# Editing a nanobody against an Agrobacterium single-stranded DNA-binding protein

The target was the SSB domain of single-stranded DNA-binding protein from Agrobacterium fabrum.

Target sequence: VNKVILIGNVGADPEIRRTQDGRPIANLRIATSETWRDRNSGERKEKTEWHTVVVFNEGLCKVVEQYVKKGAKLYIEGQLQTRKWQDQTGNDRYSTEIVLQGFNSTL

Starting nanobody, numbered sequentially like the target: QVQLQESGGGLVQAGGSLRLSCAASGSIDSAYALDWDRQAPGKQRELVATIYYFGYTEYADSVKGRFTISRDNAKNTVYLQMNSLKPEDTAVYYCNAMYLDEDYDFESYWGQGTQVTVSS

Backbone model:
């Protein structure tokens, strides 16, 4: 099973890009935070993880464009995918992102 | 820089089939999306089919169930299998490879096109 569930806050206004034929792709940065007490010091500790979420579904992109702003708290369901890309020197690079797609995705 | 070259077009009778090929000069396994578009004379270019790096495909409503996009990364080639062709499928067909960098900035490369003509 490849399913990711996140509840977190959007760290910047979503970036929405469009292909030449008008197809949207939205990019979100979502922070998830965990807090606990340090057993040794008794102090409250916090750890934040950042996640890249990509939306290619046209209907979900409309929701993102209209309603999602920096700081918004979101529940999302998607799939982990690792894409290969080449940097400017021709070297292969890999980025792991969470993809929201059609009927298998919830925003 | 990637160069794309389409082939496999031609004249076919309605109800027939064609398979288009798009050969790339560079790797397509790092492409975010691979597309087939078409343009009939006097009409706007329209998206026909897309395949994403994670295998998801999308099709224009007018071709669903008749056309299939596929890819062979080892051969750096994208295919469009066109079945049950209709005269309204007559157009120049273009392939496109779309690449995204780390910041999600696009770079797209287009082929020169191959003519498909469907006679009644």

All structures and binding effects described here were computed, and none was measured.

## Round 1: S30Q, F54V, E102V

Should S30Q, F54V and E102V be made, the prediction ran, recognition of the target would deteriorate sharply. The starting design, which remained the template, rested Ser30 against target Lys84, Glu102 against target Trp85, and Phe54 on a patch formed by target Phe56, Gln81 and Val99. Valine may have been too short to cover that patch, but the variant had no reliable pose to inspect.

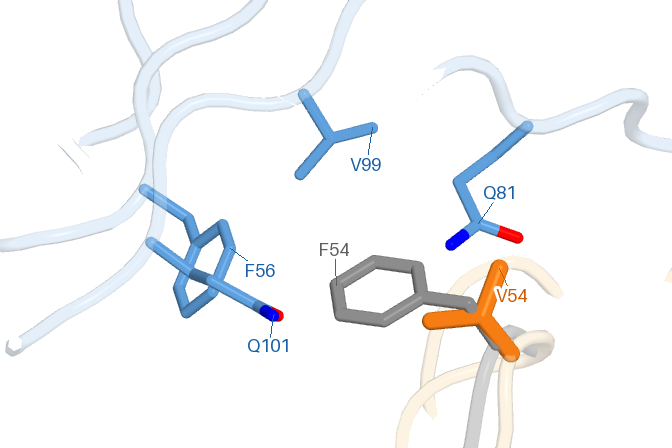
F54V overlaid on the template's pose near target Phe56, Gln81 and Val99, with the old side chain gray, the new one orange and target residues blue. Only one of the repeated predictions is pictured each time, with dashes for its possible hydrogen bonds; the text follows the consensus of the predictions, so the two can differ.

## Round 2: D101E, F106L

The modeled complex suggested that D101E and F106L loosened binding relative to the template. Binder Asp101 had made a backbone hydrogen bond to target Arg83, whereas glutamate only grazed Arg83 and Trp85. Phe106 had covered target Arg18, Thr19 and Ile25, but the smaller leucine kept only Thr19. Either loss could have mattered.

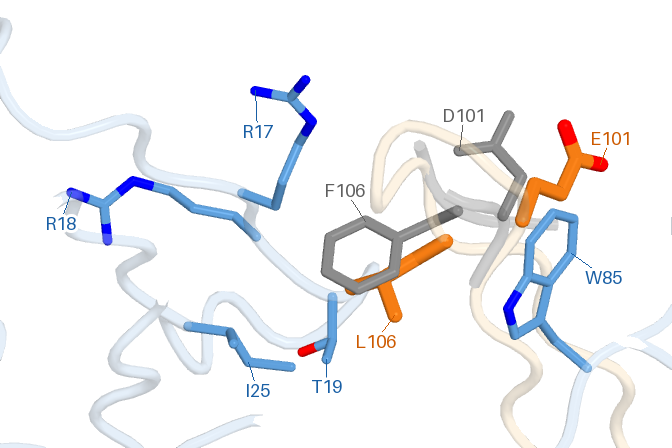
F106L and D101E with target Arg18, Thr19, Ile25 and Trp85.

## Round 3: D35E, T50E, Y53K, F54Y

For D35E, T50E, Y53K and F54Y, the computed consequence was far worse binding. No credible pose emerged. In the template, Asp35 formed a salt bridge and Thr50 a hydrogen bond with target Arg23. Tyr53 lay against target Gln81 and Arg83 and hydrogen-bonded to Glu97. Lysine there may have sacrificed ring packing while bringing positive charge near Arg83.

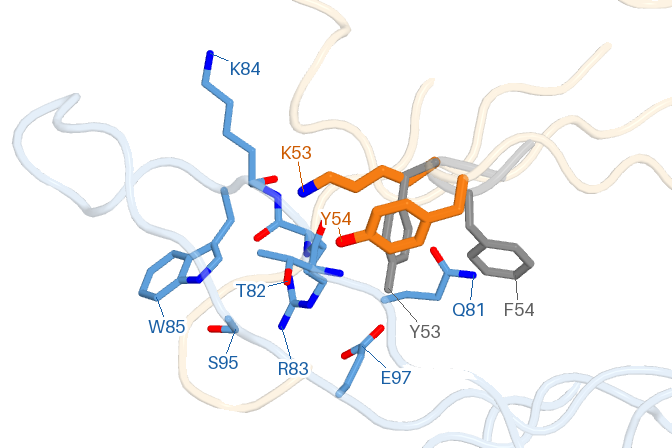
F54Y and Y53K overlaid on the template's pose near target Gln81, Arg83 and Glu97.

## Round 4: D29E, Y53G, F54S

The variant with D29E, Y53G and F54S showed a large loss in predicted affinity. It could not be placed with confidence. Glycine and serine removed two adjacent CDR2 rings that had shared target Gln81, a plausible cause. Lengthening Asp29 might also have disturbed its salt bridge with target Lys84.

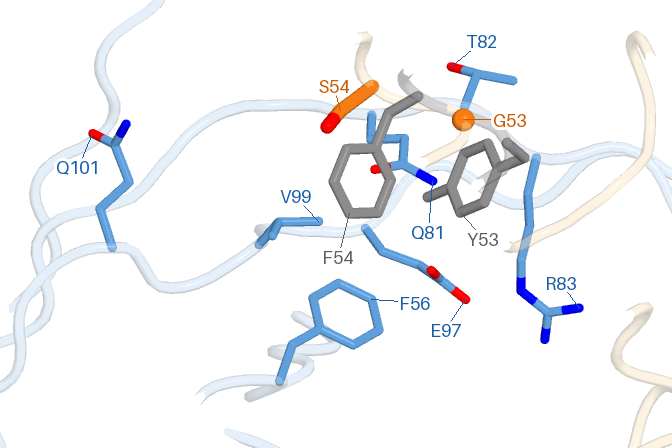
F54S and Y53G with target Phe56, Gln81, Arg83 and Glu97.

## Round 5: S30E, Y53H, Y104H

Introducing S30E, Y53H and Y104H greatly lowered predicted binding. The pose was again unresolved. Binder Tyr104 had packed against target Asn27, Thr52, Val54 and Arg83 and, like Tyr53, hydrogen-bonded to Glu97. The shorter histidines probably could not reach as far as the tyrosine hydroxyls, though the new acid beside target Lys84 was not tested separately.

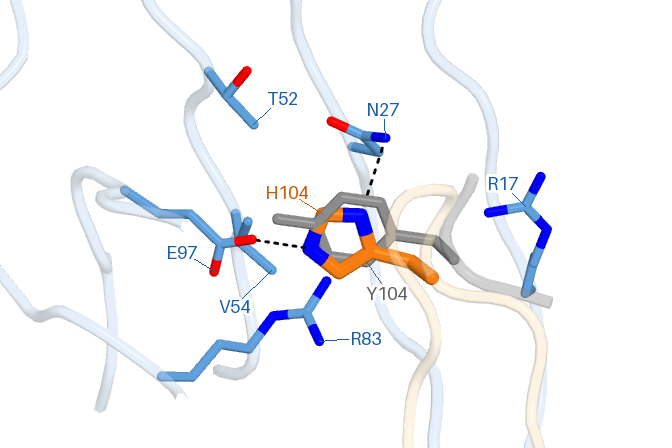
Y104H with target Asn27, Thr52, Val54, Arg83 and Glu97.

## Round 6: D29Q, T50E

With D29Q and T50E, recognition was expected to deteriorate severely. Glutamine removed the charge that paired with target Lys84. Glutamate might seem a good partner for target Arg23, but it is longer than Thr50, and binder Asp35 already supplied a countercharge. Without a trustworthy pose, crowding remained a conjecture.

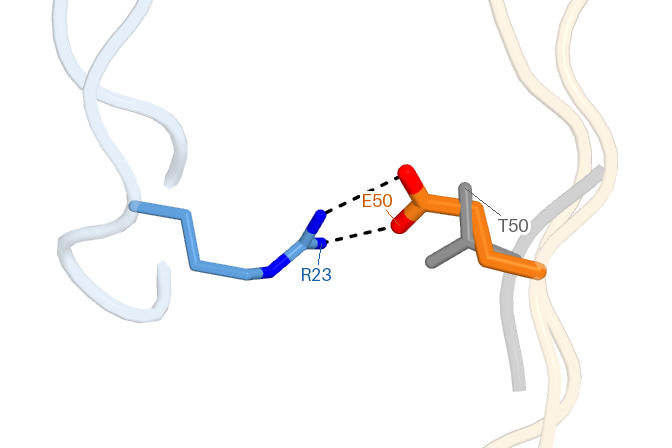
T50E beside target Arg23.

## Round 7: Y53N, L100R, E102M

Modeling suggested that Y53N, L100R and E102M left binding much looser than the template's. No dependable arrangement was found. Asparagine lacked the ring of Tyr53, and methionine replaced the acid resting on target Trp85. Leu100 had made a backbone hydrogen bond to target Arg83, so an arginine there risked repulsion.

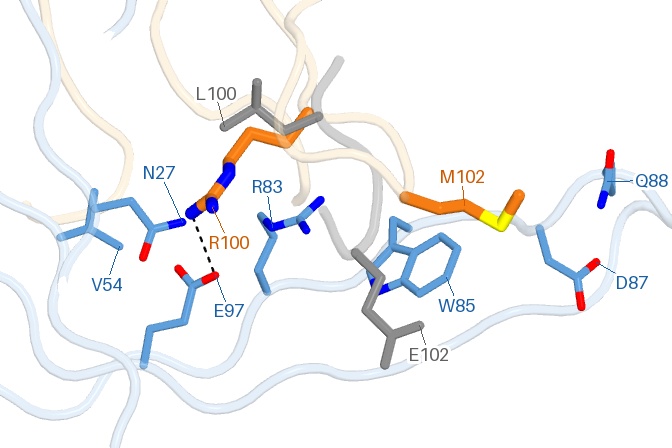
L100R and E102M with target Arg83, Trp85 and Glu97.

## Round 8: S30D, T50A, Y52N, Y56P

S30D, T50A, Y52N and Y56P came next, and computed binding worsened drastically. Binder Tyr52 and Tyr56 had both leaned on target Phe56, and alanine could not supply the Thr50 hydrogen bond to target Arg23. Lost aromatic packing or a backbone constrained by proline could explain the result, but the pose was too uncertain to tell.

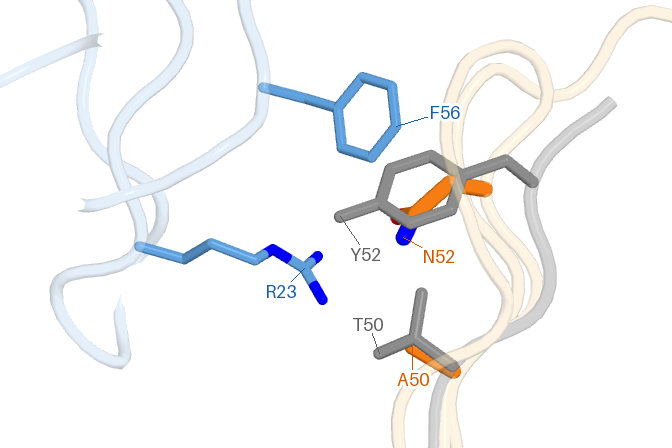
Y52N and T50A overlaid on the template's pose near target Arg23 and Phe56.

## Round 9: A33L, M98Y, L100A, D103H

Variant A33L/M98Y/L100A/D103H registered a gain in predicted affinity and became the template. Tyr98 kept methionine's contact with target Thr19 and added a hydrogen bond to the Gln20 backbone. His103 made a backbone hydrogen bond to target Arg17, which aspartate had only brushed. Ala100 preserved the bond to target Arg83, which needed no large side chain, and Leu33 made only glancing contacts.

Binder Ser108 also gained a hydrogen bond to target Gln20, and binder Asp37 no longer sat close to the like-charged target Asp21. The added bonds plausibly helped, though no single edit could be credited.

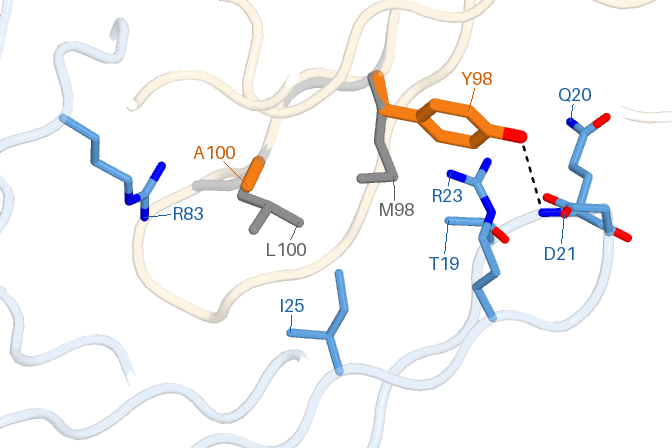
M98Y and L100A with target Thr19, Gln20 and Arg83.

## Round 10: S30T, Y98R, A100L

Introducing S30T, Y98R and A100L reduced modeled binding. Thr30 added packing against target Lys84 and Trp85, and Leu100 against Arg83. Arg98 formed a salt bridge with target Asp21, but gave up the Gln20 bond and approached the positive Arg23. Binder Tyr32 also lost a hydrogen bond to target Glu97. These costs apparently outweighed the new contacts.

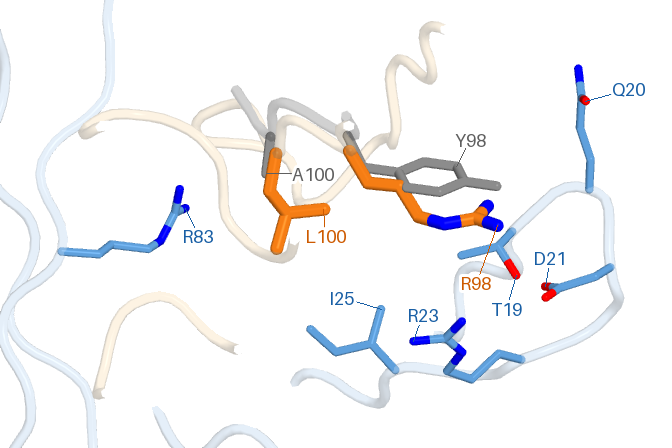
Y98R and A100L with target Gln20, Asp21, Arg23 and Arg83.

## Round 11: L33F, E102V

Were L33F and E102V adopted, recognition was predicted to deteriorate. Phe33 packed against target Thr19, Arg23 and Ile25, which leucine had merely skimmed, and Val102 retained the contact with Trp85. However, binder Tyr98 lost its bond to target Gln20, Phe106 left target Arg18, and Asp37 returned toward target Asp21. The bulkier ring may have displaced its neighbors.

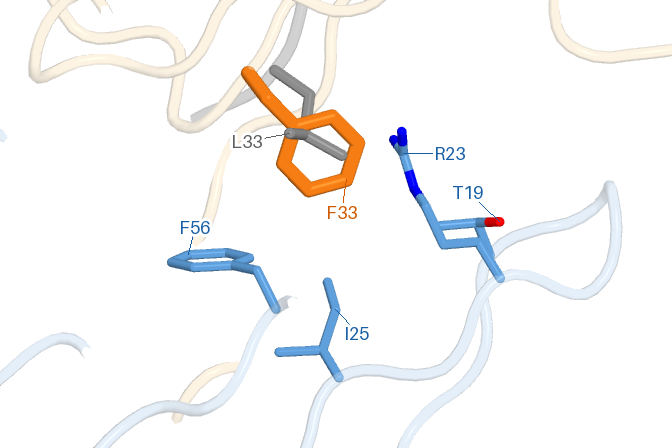
L33F with target Thr19, Arg23 and Ile25.

## Round 12: F54Y, S108D

The modeled complex indicated that F54Y and S108D tightened binding, and this variant became the template. Tyr54 retained the packing on target Phe56, Gln81 and Val99 while adding a hydrogen bond to Gln101. Asp108 kept serine's bond to target Gln20 and packed against it too. Each edit thus added to an existing contact. F54Y had also appeared in round 3, so that loss more likely arose from its companions.

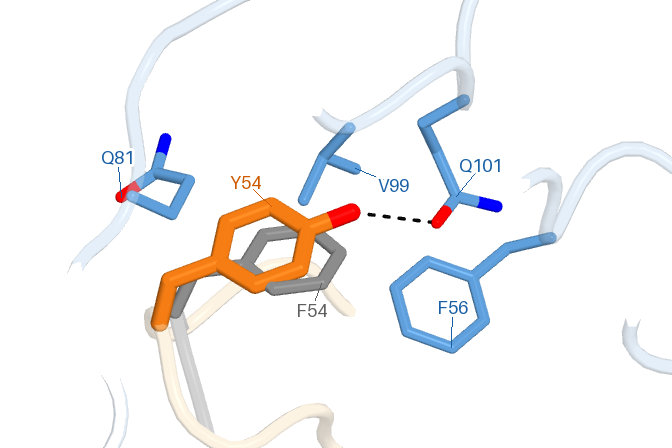
F54Y with target Phe56, Gln81, Val99 and Gln101.

## Round 13: D29E, Y52L, Y53W, A100V

The computed consequence of D29E, Y52L, Y53W and A100V was much weaker binding. Leu52 still touched target Phe56, but Glu29 lost the salt bridge to Lys84 and Val100 the backbone bond to Arg83. Trp53 packed on target Arg83 and Val99 while abandoning Gln81 and the hydrogen bond to Glu97. Binder Tyr32 lost its Glu97 bond as well. A larger ring seemed a poor substitute for a well-placed hydroxyl.

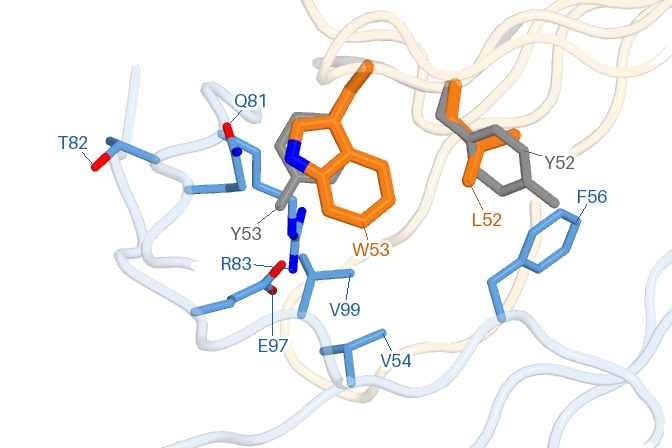
Y53W and Y52L with target Phe56, Gln81, Arg83, Glu97 and Val99.

## Round 14: L33G, Y54F, Y98N

The variant carrying L33G, Y54F and Y98N gained predicted affinity and replaced the template. Asn98 stayed against target Thr19 and traded the Gln20 bond for one to Arg23. Gly33 gave up only faint contacts, perhaps making room for binder Tyr32, which now reached target Ile25. Phe54 kept its packing but lost the bond to target Gln101, and binder Asp37 again approached target Asp21. This mixed exchange did not fully explain the gain.

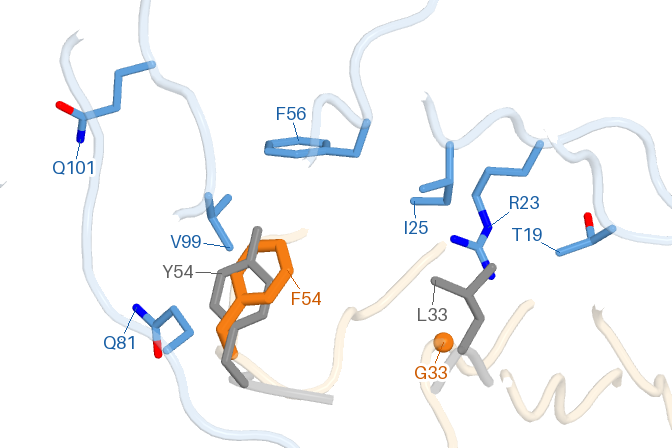
Y54F and L33G with target Arg23, Ile25, Phe56 and Gln101.

## Round 15: D101G, E102K, F106M

Introducing D101G, E102K and F106M cut predicted binding steeply. Gly101 kept the backbone bond to target Arg83, and Lys102 still lay on Trp85, but Met106 only skimmed target Arg17, Thr19 and Ile25, where phenylalanine had packed. The pose shifted, separating binder Tyr32 from target Arg83 and Glu97, and binder Tyr56 from target Phe56. The missing ring, greater flexibility or the removal of two acids near a basic surface could each have contributed.

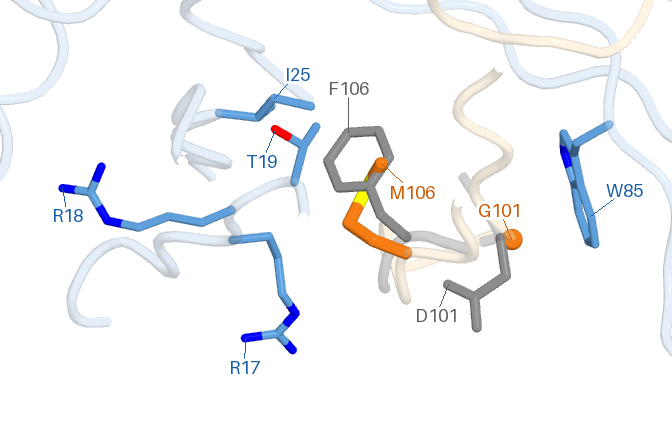
F106M and D101G with target Arg17, Thr19, Ile25 and Trp85.

## Round 16: E58S, D108Y

Should E58S and D108Y be made, the calculation indicated, recognition would deteriorate greatly. Ser58 lost the contact glutamate had made with target Phe56. Tyr108 preserved aspartate's contacts with target Thr19 and Gln20 and removed a like charge near Asp21, yet binder Asn98 lost both target Thr19 and Arg23. The damage may have come from the shorter residue at 58 or from this indirect disturbance.

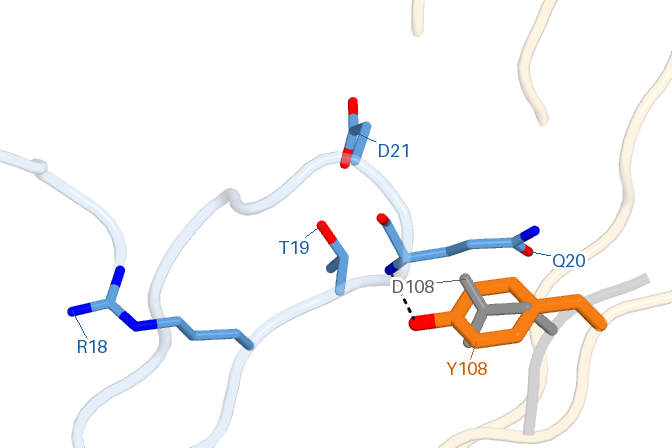
D108Y with target Thr19, Gln20 and Asp21.

## The resulting design

The round 14 template was the best overall, with a confidently modeled interface and far stronger predicted binding than the start. Its net edits were A33G, M98N, L100A, D103H and S108D.

Final sequence: QVQLQESGGGLVQAGGSLRLSCAASGSIDSAYGLDWDRQAPGKQRELVATIYYFGYTEYADSVKGRFTISRDNAKNTVYLQMNSLKPEDTAVYYCNANYADEHYDFEDYWGQGTQVTVSS

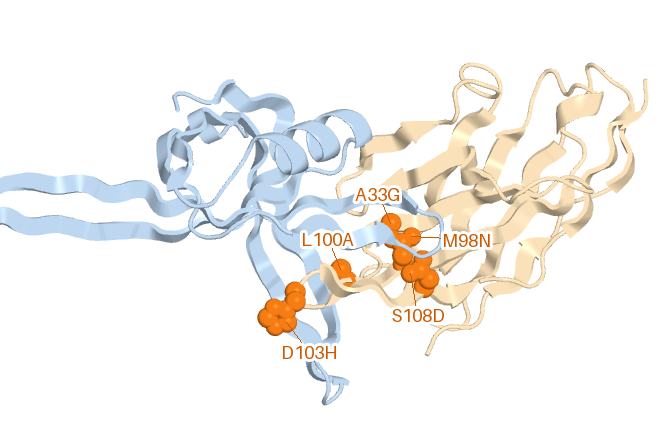
The whole final complex, with the target pale blue, the binder pale orange and side chains differing from the start as orange spheres.

## What the target asks of a binder

Because edits always came in groups, preferences at single positions were inferences. The predictions favored an aromatic core: binder Tyr32, Tyr53 and Tyr104 packing on target Arg83 and hydrogen-bonding to Glu97, with Tyr52, Tyr56 and phenylalanine or tyrosine at 54 around target Phe56. Binder Phe106 covered target Thr19 and Ile25.

Around this core they favored binder Asp35 and Asp105 paired with target Arg23 and Arg17, Glu58 against target Phe56, and backbone bonds from Ala100 and Asp101 to target Arg83. Gains came with a neutral hydrogen-bonding residue at binder position 98, aspartate at 108 beside target Gln20, and glycine or leucine at 33.

The predictions disfavored variants that replaced Tyr53, removed the rings at 54 or 106, put phenylalanine at 33, or placed positive charge near the target's arginines. An added contact or salt bridge was not enough when existing hydrogen bonds were lost.